The surface this binder covers is a shallow, mostly greasy patch. One face of a helix lies beside neighbouring strands, leucines fill much of the space between them, and a loop with polar and charged groups borders one side. The target is a DUF4177 domain-containing protein from bacteria, a family whose name marks its function as unassigned. The binder is a nanobody, a single antibody domain that reaches its target mainly through three loops, CDR1, CDR2 and CDR3. Structures and outcomes alike are computed here, not measured: they are likely, but unverified.

Target sequence: MTWEYTQLRFVPKGKSWTGEIEELWLDEKQLISRRHPQHDVTLVGLMNELGQQGWELITYAQPFTGYHGGCYTFKRQIK

Starting binder sequence: QVQLVESGGGLVQPGRSLRLSCAASGYIVSGSHNAWYRQAPGKQRELVASINGDGSTDYADSVKGRFTISRDNGKNTVYLQMNSLKPEDTAVYYCNVGLGLYWGQGTQVTVSS

Backbone model:
């Protein structure tokens, strides 16, 4: 039984996690930035897309207290 | 290991049709959000068409009535049927799945006399 992992790392726009995303990474690849914005994308929507592909959320972390953003780590069984 | 391979682009005369295909591997398109975007030289990338997991669709005003997004779940492929093409449709067209999680490399569509 073998696991693979992926991470969504984000910085919200403003102070709302249900609002727009200012910065987004999937693993090392940056998908959203101030130079390449994307509207109408929510964090929950992205997690649901990963869930449809078999990814299970296992943890959330911030590098330190008060950091504006966070990182979600997911696992999936390699078939 | 997600791969999106676009095909079907080319040079066509105004008024003609093209069908773009986006064959996905490593990502199941059924039940997921799929979209086509386009980017013309010197312009921002714009949404052209999207299809939700439930099959509902949405289109940019500039393409409504002319373009149709669809998917074939058995082939794990997303399509964009482009009818009545105009010079302003000239762009690189990109396939997107997962609300922006994965993008294809793009296929050029050129509409010119």
């Amino acid at each position: 039984m073998t696991w693979e992992y992926t991470q969504l790392r984000f910085v919200p726009k403003g102070k709302s996690w249900t609002g727009e995303i200012e910065e987004l990474w999937l693993d090392e690849k940056q998908l959203i930035s101030r130079r390449h914005p994307q509207h109408d994308v929510t964090l929950v929507g992205l997690m649901n897309e990963l869930g449809q592909q078999g990814w299970e959320l296992i943890t959330y972390a911030q590098p330190f207290t008060g950091y504006h953003g966070g990182c979600y780590t997911f696992k999936r069984q390699i078939k | 290991q997600v791969q999106l391979v676009e095909s079907g682009g080319g040079l066509v005369q105004p008024g003609r049709s093209l069908r773009l295909s986006c064959a996905a591997s490593g990502y199941i398109v059924s039940g997921s959000h799929n979209a086509w975007y386009r980017q013309a030289p010197g312009k921002q990338r714009e949404l052209v068409a999207s299809i939700n997991g439930d099959g509902s669709t949405d289109y940019a005003d500039s393409v409504k009535g002319r373009f149709t997004i669809s998917r074939d779940n058995g082939k794990n492929t997303v399509y964009l049927q482009m009818n009545s093409l105009k010079p302003e449709d000239t762009a690189v067209y990109y396939c997107n799945v997962g609300l922006g999680l994965y993008w294809g490399q793009g296929t050029q569509v050129t509409v010119s006399s």

Numbers count sequentially along each chain as shown. On the target, L46, E49, L50, Q52 and Q53 belong to the helix; L8, L24, L26, K29, L31 and I32 to the strands; and P37 to V41 to the loop. In the starting model, binder CDR1 runs along the helix: Y27 hydrogen-bonds to the target's E49 and packs against Q53, S32 also hydrogen-bonds to E49, and the backbones of I28 and H33 bond to Q53 and E49. From CDR3, L99 rests on G45 and E49, L101 on L26, L46 and L50, and Y102 on L26. Each round below alters the best design so far, the parent sequence.

The first round makes one substitution in CDR3, G98→A. Glycine has no side chain, and G98 only grazes the target's L46 and E49. The variant comes out far behind in the prediction, and the parent sequence stays. The model no longer settles on a placement for the binder. Only a methyl group has been added, and the contacts do not explain so large a loss.

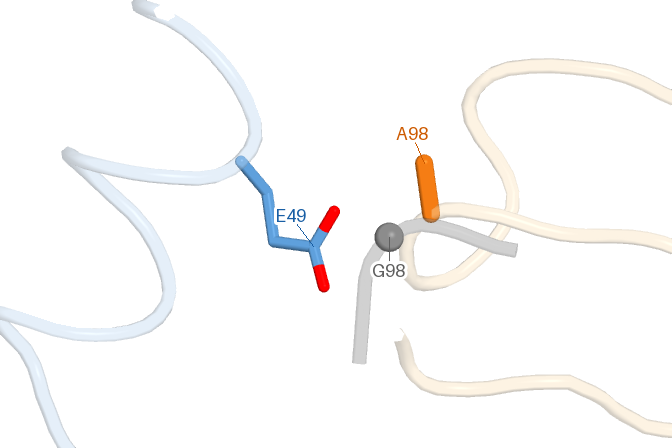
G98→A on the binder, with the old side chain in gray, the new one in orange and the target's E49 in blue. In every panel, a dashed line is a polar contact in that particular model; the description keeps to bonds found in a majority of the models.

The second round pairs Y27→L in CDR1 with L101→W in CDR3. Y27 holds the target's E49 by a hydrogen bond and packs on Q53; L101 sits among L26, L46 and L50. By the score the pair is far inferior, and it is dropped. No dependable placement remains. Leucine cannot replace tyrosine's hydrogen bond, which may contribute, but the two changes cannot be separated.

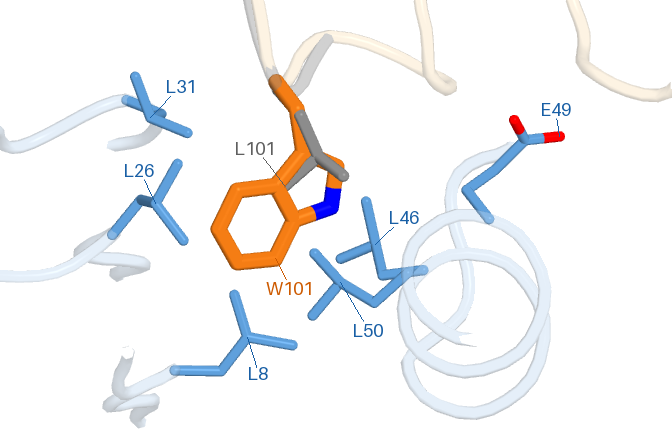
L101→W, laid onto the earlier design's pose, beside the target's L8, L26, L31, L46, E49 and L50.

Next comes T57→I in CDR2, at a position with no steady contact to the target. The prediction hardly moves, and the parent sequence is kept. I57 makes no steady contact either, so exchanging a small polar side chain for a greasy one probably matters little to the interface here.

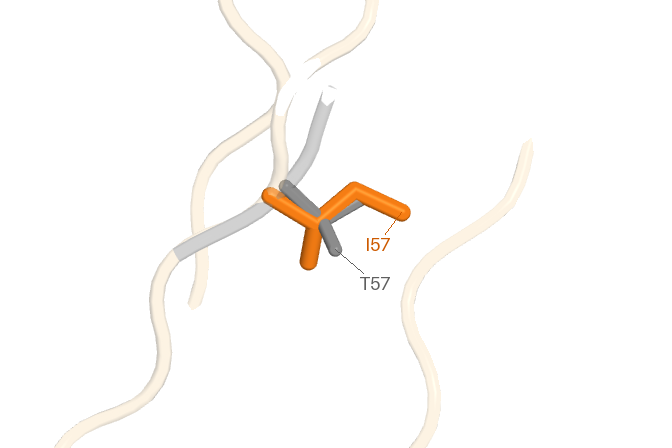
T57→I on the binder, with no target residue close enough to be drawn.

The fourth round joins G31→E in CDR1 to L101→I in CDR3. G31 only brushes the target's Q52, while L101 packs against L26, L46 and L50. The double variant falls far behind in the prediction and is not carried forward. The model loses its hold on the binding arrangement. E31 brings a negative charge to a helix that already displays E49, a plausible source of repulsion, though L101→I may share the blame.

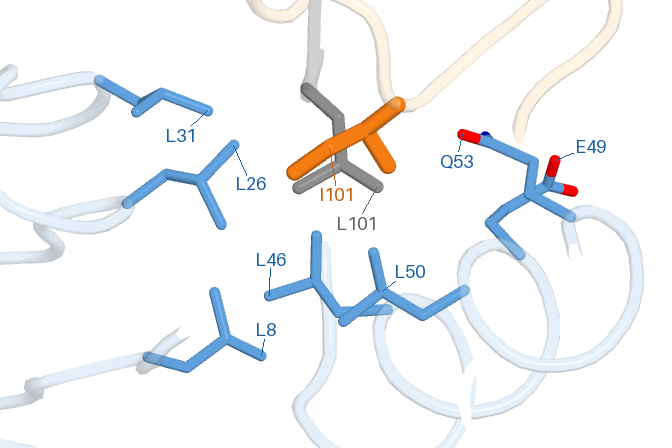
L101→I near the target's L8, L26, L31, L46, E49, L50 and Q53.

Three substitutions arrive together in the fifth round: S56→R and D58→W in CDR2, and G98→F in CDR3. Neither S56 nor D58 has a steady target contact, and G98 still only grazes L46 and E49. The triple variant is superior by the score and becomes the parent sequence. The binder shifts on the surface. R56 forms a salt bridge with the target's D40, W58 packs on H39, and F98 reaches L26, L31, L46, E49 and L50. In CDR1, I28 gains packing on Q52, the backbone of S30 bonds to Q52, and S32 exchanges its hydrogen bond to E49 for packing; L99 leaves G45 and E49. A large aromatic ring suits a leucine-rich patch, and arginine suits an aspartate, but the gain belongs to the set.

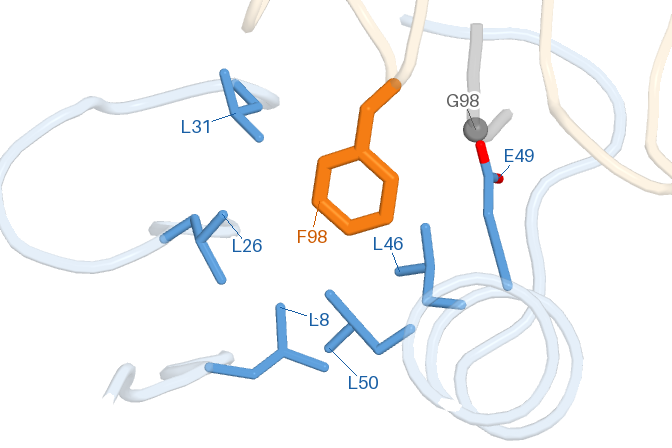
G98→F beside the target's L8, L26, L31, L46, E49 and L50.

The sixth round combines I28→T in CDR1 with W58→K in CDR2. I28 packs on the target's Q52 and bonds through its backbone to Q53; W58 packs on H39. This pair comes out behind in the prediction, so the parent sequence stands. T28 keeps the backbone bond but loses the packing on Q52. K58 gains a salt bridge with D40, while N52 and R56 lose their packing on that same residue. The new charge pair probably does not repay the lost packing.

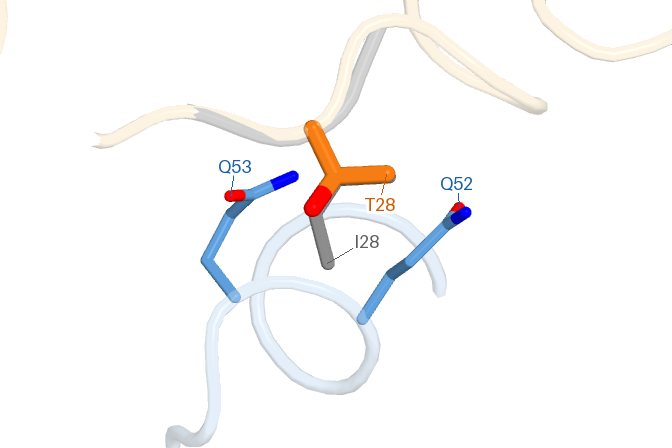
I28→T near the target's Q52 and Q53.

Now H33→N in CDR1 joins R56→S and W58→N in CDR2. The side chain of H33 hydrogen-bonds to the backbone of the target's H39, and its own backbone bonds to E49; R56 pairs with D40, and W58 packs on H39. By the score the trio is far inferior, and it goes no further. The binder has no reliable placement left. Smaller side chains replace all three, which likely strips contact from the loop around H39 and D40, though no single change can be blamed.

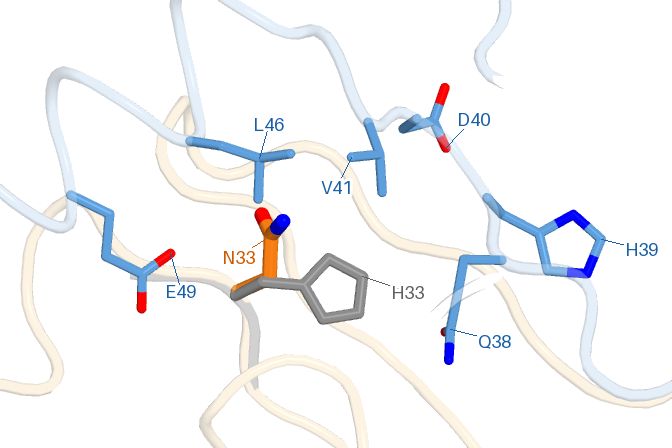
H33→N, laid onto the earlier design's pose, near the target's Q38, H39, D40, V41, L46 and E49.

The eighth round is G100→I, alone, in CDR3. The backbone of G100 hydrogen-bonds to the target's K29. The variant finishes level with the parent sequence, which is retained. I100 gives up that bond and packs on L31 instead. Elsewhere S32 bonds to Q52, H33 touches V41 and L99 touches L46, while the backbone bonds of I28 and S30 and the packing of L101 on L26 disappear. Gains and losses appear to cancel.

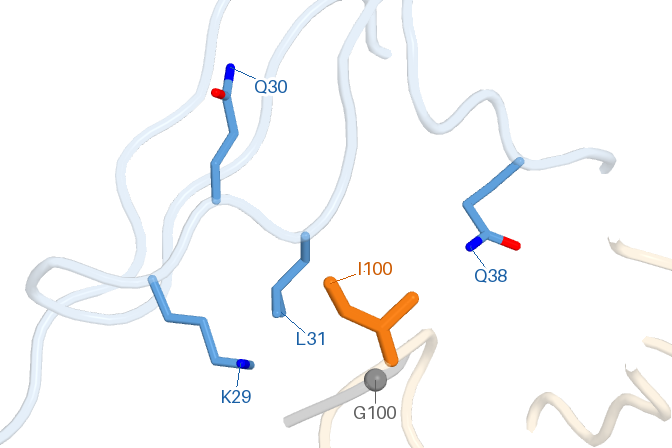
G100→I beside the target's K29, Q30, L31 and Q38.

Three positions change in the following round: Y27→L and S32→L in CDR1, and L99→F in CDR3. Y27 bonds to the target's E49 and packs on Q53, S32 packs on E49, and L99 now lies against L31, I32, Q38 and V41. The result is far behind in the prediction, and the parent sequence remains. No trustworthy pose emerges. Two new leucines near the acidic E49 offer it no polar partner, a likely part of the problem, but the effects stay tangled.

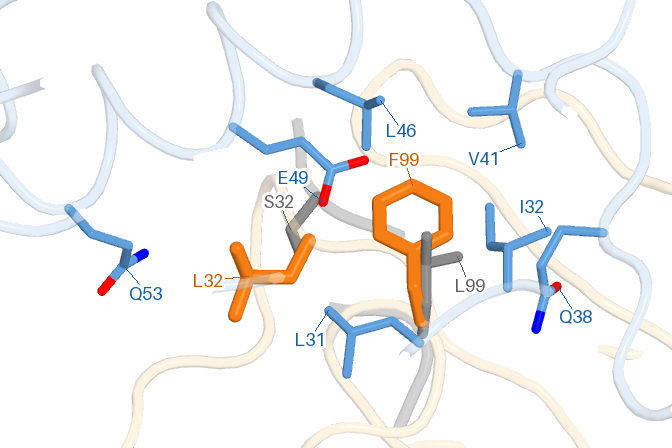
L99→F and S32→L near the target's L31, I32, Q38, V41, L46, E49 and Q53.

The tenth round brings Y27→H in CDR1, R56→K in CDR2 and F98→D in CDR3. Y27 keeps its contacts with the target's E49 and Q53, R56 its salt bridge with D40, and F98 its place among L26, L31, L46, E49 and L50. This variant is inferior by a wide margin in the score and is set aside. The predicted complex loses its definition. Aspartate puts a negative charge among leucines and close to E49, which probably hurts, though the other two changes may add to the loss.

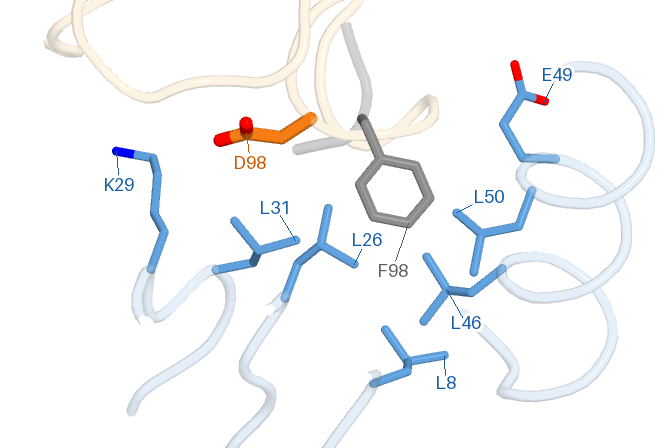
F98→D among the target's L8, L26, K29, L31, L46, E49 and L50.

Both substitutions of the next round lie in CDR2: R56→S and W58→K. R56 packs on the target's D40 and forms a salt bridge with it, and W58 packs on H39. Together they come out far behind in the prediction, and the parent sequence holds. The model cannot place the binder with confidence. Serine is too short to replace arginine's reach and carries no charge, while lysine lacks tryptophan's ring; either loss, or both, may matter.

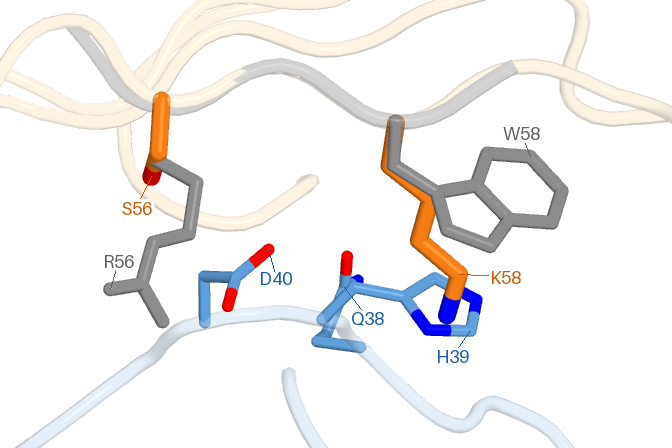
W58→K and R56→S, laid onto the earlier design's pose, near the target's Q38, H39 and D40.

A single change follows in CDR1, S32→G. S32 packs on the target's E49 without hydrogen-bonding to it. The variant is superior by the score and becomes the parent sequence. G32 merely skims E49, while L99 gains contact with L46. Losing a hydroxyl that had no hydrogen bond to the target probably costs little, but the contacts do not fully explain the gain.

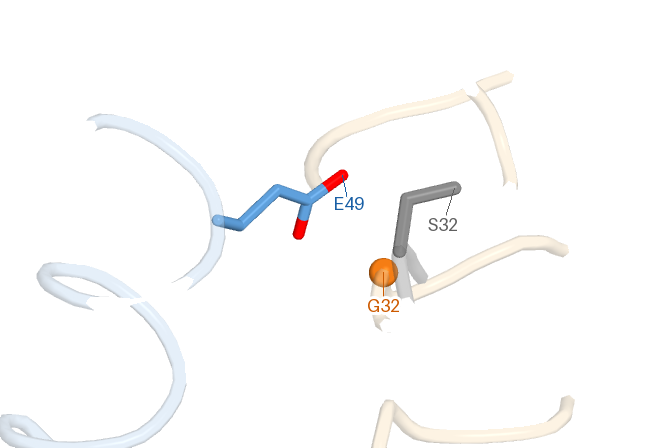
S32→G near the target's E49.

The thirteenth round pairs S30→R in CDR1 with R56→L in CDR2. S30 hydrogen-bonds to the target's Q52, and R56 both packs on D40 and forms a salt bridge with it. The pair comes out ahead in the prediction and is carried forward as the parent sequence. Yet R30 scarcely meets Q52, and L56 keeps the packing on D40 without the charge pairing. The listed contacts shrink rather than grow, so they leave the gain unexplained, and the two changes cannot be told apart here.

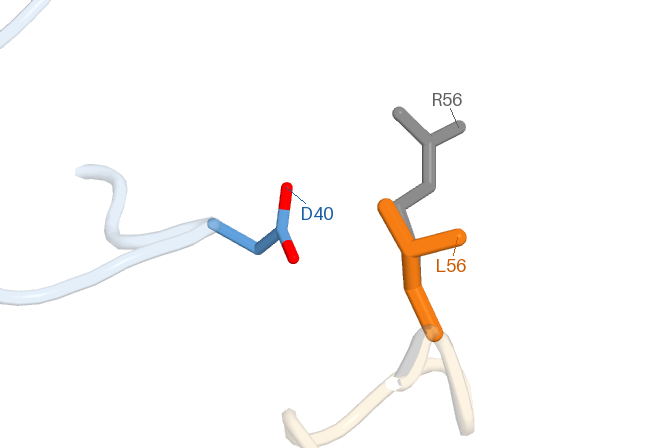
R56→L beside the target's D40.

The next round places I28→E and H33→F together in CDR1. I28 packs on the target's Q52 and bonds through its backbone to Q53; the side chain of H33 bonds to the backbone of H39, and its backbone to E49. By the score the variant is far inferior, and the parent sequence is kept. The backbone of E28 now bonds to Q52. F33 packs on Q38 and V41 and keeps its backbone bond to E49. L99 gains L31, but Y27 loses its packing on Q53, and F98 loses L26 and L31. Phenylalanine cannot form the side-chain hydrogen bond that histidine made, which likely accounts for part of the loss.

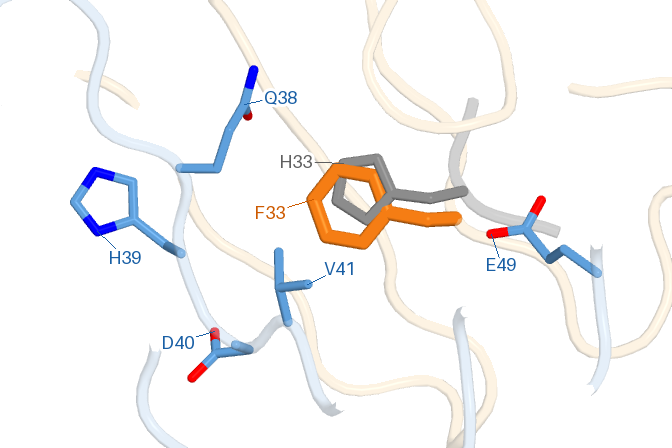
H33→F near the target's Q38, H39, D40, V41 and E49.

Arginine then returns to CDR2 on its own, as L56→R. L56 packs on the target's D40. The outcome is a tie, and the parent sequence is unchanged. R56 restores the salt bridge and keeps the packing. The benefit of the charge pair is probably offset, perhaps by the cost of stripping water from two charged groups.

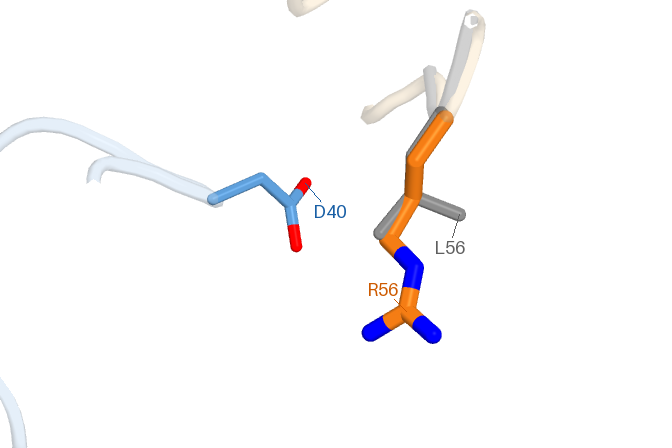
L56→R beside the target's D40.

The same L56→R reappears with V29→I in CDR1 and T57→I in CDR2. V29 has no steady target contact, T57 only skirts D40, and L56 packs on D40. In the prediction the triple variant is neither ahead nor behind, and it is not adopted. R56 again forms its salt bridge, while I29 and I57 touch no more than their predecessors did. Changes at the margin of the interface probably have little to act on.

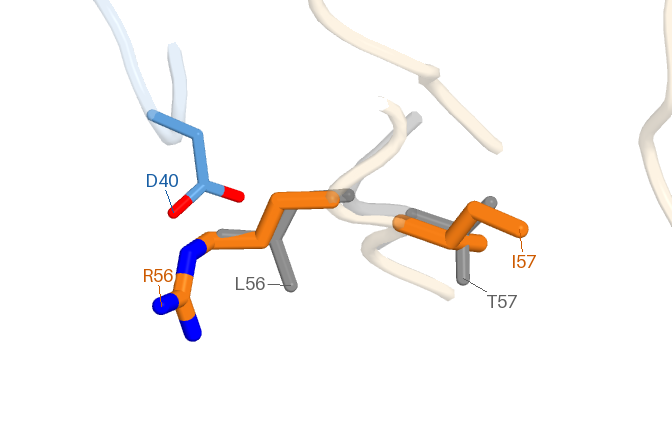
L56→R and T57→I near the target's D40.

The next round alters S50→D in CDR2 and F98→K and L99→N in CDR3. S50 just reaches the target's H39. F98 packs on L8, L26, L31, L46, E49 and L50; L99 packs on I32, Q38, V41 and L46, and its backbone bonds to Q38. The variant lands far behind in the prediction and is rejected. The binding arrangement is no longer defined. Lysine and asparagine are polar replacements in largely greasy surroundings, the likeliest reason, although S50→D cannot be excluded.

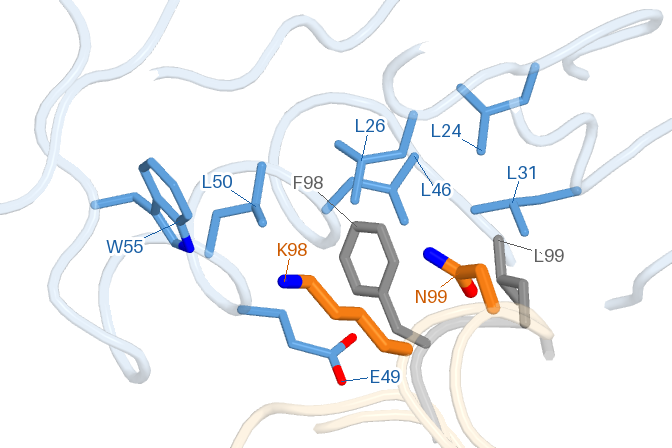
L99→N and F98→K, laid onto the earlier design's pose, near the target's L24, L26, L31, L46, E49, L50 and W55.

L101→Y is tested alone in CDR3. L101 packs on the target's L26 and bonds through its backbone to K29. By the score it is neither superior nor inferior, and the parent sequence stays. Y101 keeps the backbone bond and spreads over L26, K29 and L31, while L99 also gains L31. Tyrosine's ring evidently fits here, but the contacts do not show why the extra packing brings no advantage.

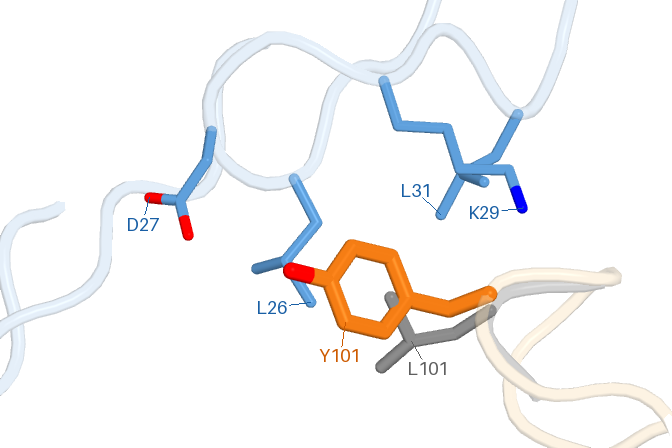
L101→Y beside the target's L26, D27, K29 and L31.

One position along from F98, L99→Y is also made alone. L99 packs on the target's I32, Q38, V41 and L46, with a backbone bond to Q38. The variant comes out behind in the prediction, and the parent sequence is retained. Y99 still packs on Q38, V41 and L46, but loses I32 and the backbone bond. H33 also loses its bond to the backbone of H39, and N52 its packing on D40. The larger, more polar side chain probably suits this greasy site less well than leucine.

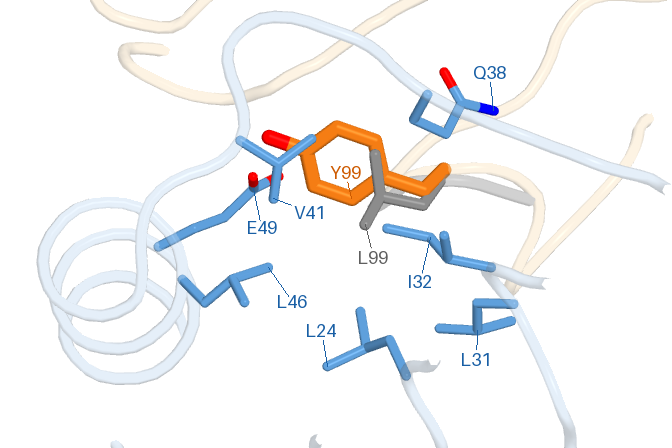
L99→Y near the target's L24, L31, I32, Q38, V41, L46 and E49.

The best design is therefore the parent sequence set by S30→R with R56→L. Relative to the start it carries R30, G32, L56, W58 and F98, and by the score it is far superior.

Best binder sequence: QVQLVESGGGLVQPGRSLRLSCAASGYIVRGGHNAWYRQAPGKQRELVASINGDGLTWYADSVKGRFTISRDNGKNTVYLQMNSLKPEDTAVYYCNVFLGLYWGQGTQVTVSS

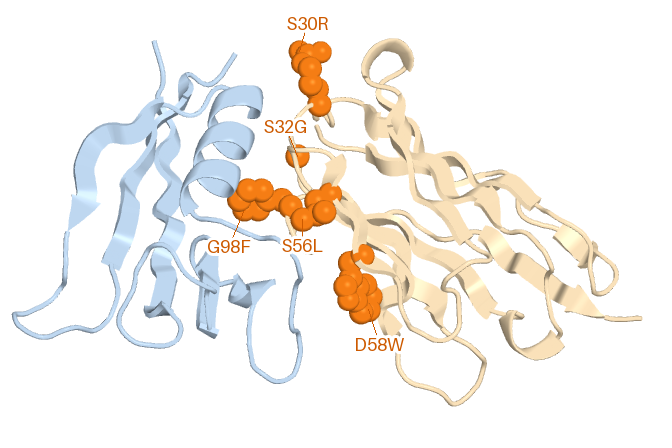
The whole complex, with the target in pale blue, the binder in pale orange and the side chains that differ from the start as orange spheres.

What this target wants, as far as the predictions favor anything, is a greasy CDR3 anchored between helix and strands. Position 98 favors a large aromatic side chain: F98 arrives with a gain, while aspartate and lysine there belong to variants that fall far behind. Position 99 favors leucine, the clearest case being tyrosine, which is worse on its own. At 101, leucine and tyrosine are equivalent in the later pose, and the poor results with tryptophan and isoleucine come from the earlier pose, each alongside another change.

Along the helix, Y27 and H33 are best left alone. They supply hydrogen bonds to the target's E49 and the backbone of H39, and every variant that replaces either falls far behind, though always in company. I28 also looks worth keeping, with the same reservation. Glycine is favored at 32, while arginine at 30 is supported only as part of a pair.

Against the loop, tryptophan at 58 packs on H39, and each variant that removes it loses ground, again never alone. Position 56 should reach D40; leucine and arginine do so equally well by the score, so a salt bridge is optional, whereas serine appears only in variants that fail badly. Positions 29 and 57 seem indifferent to added grease. The main things to avoid are charged side chains at 98, polar replacements at 99, and short side chains where the binder must reach the loop.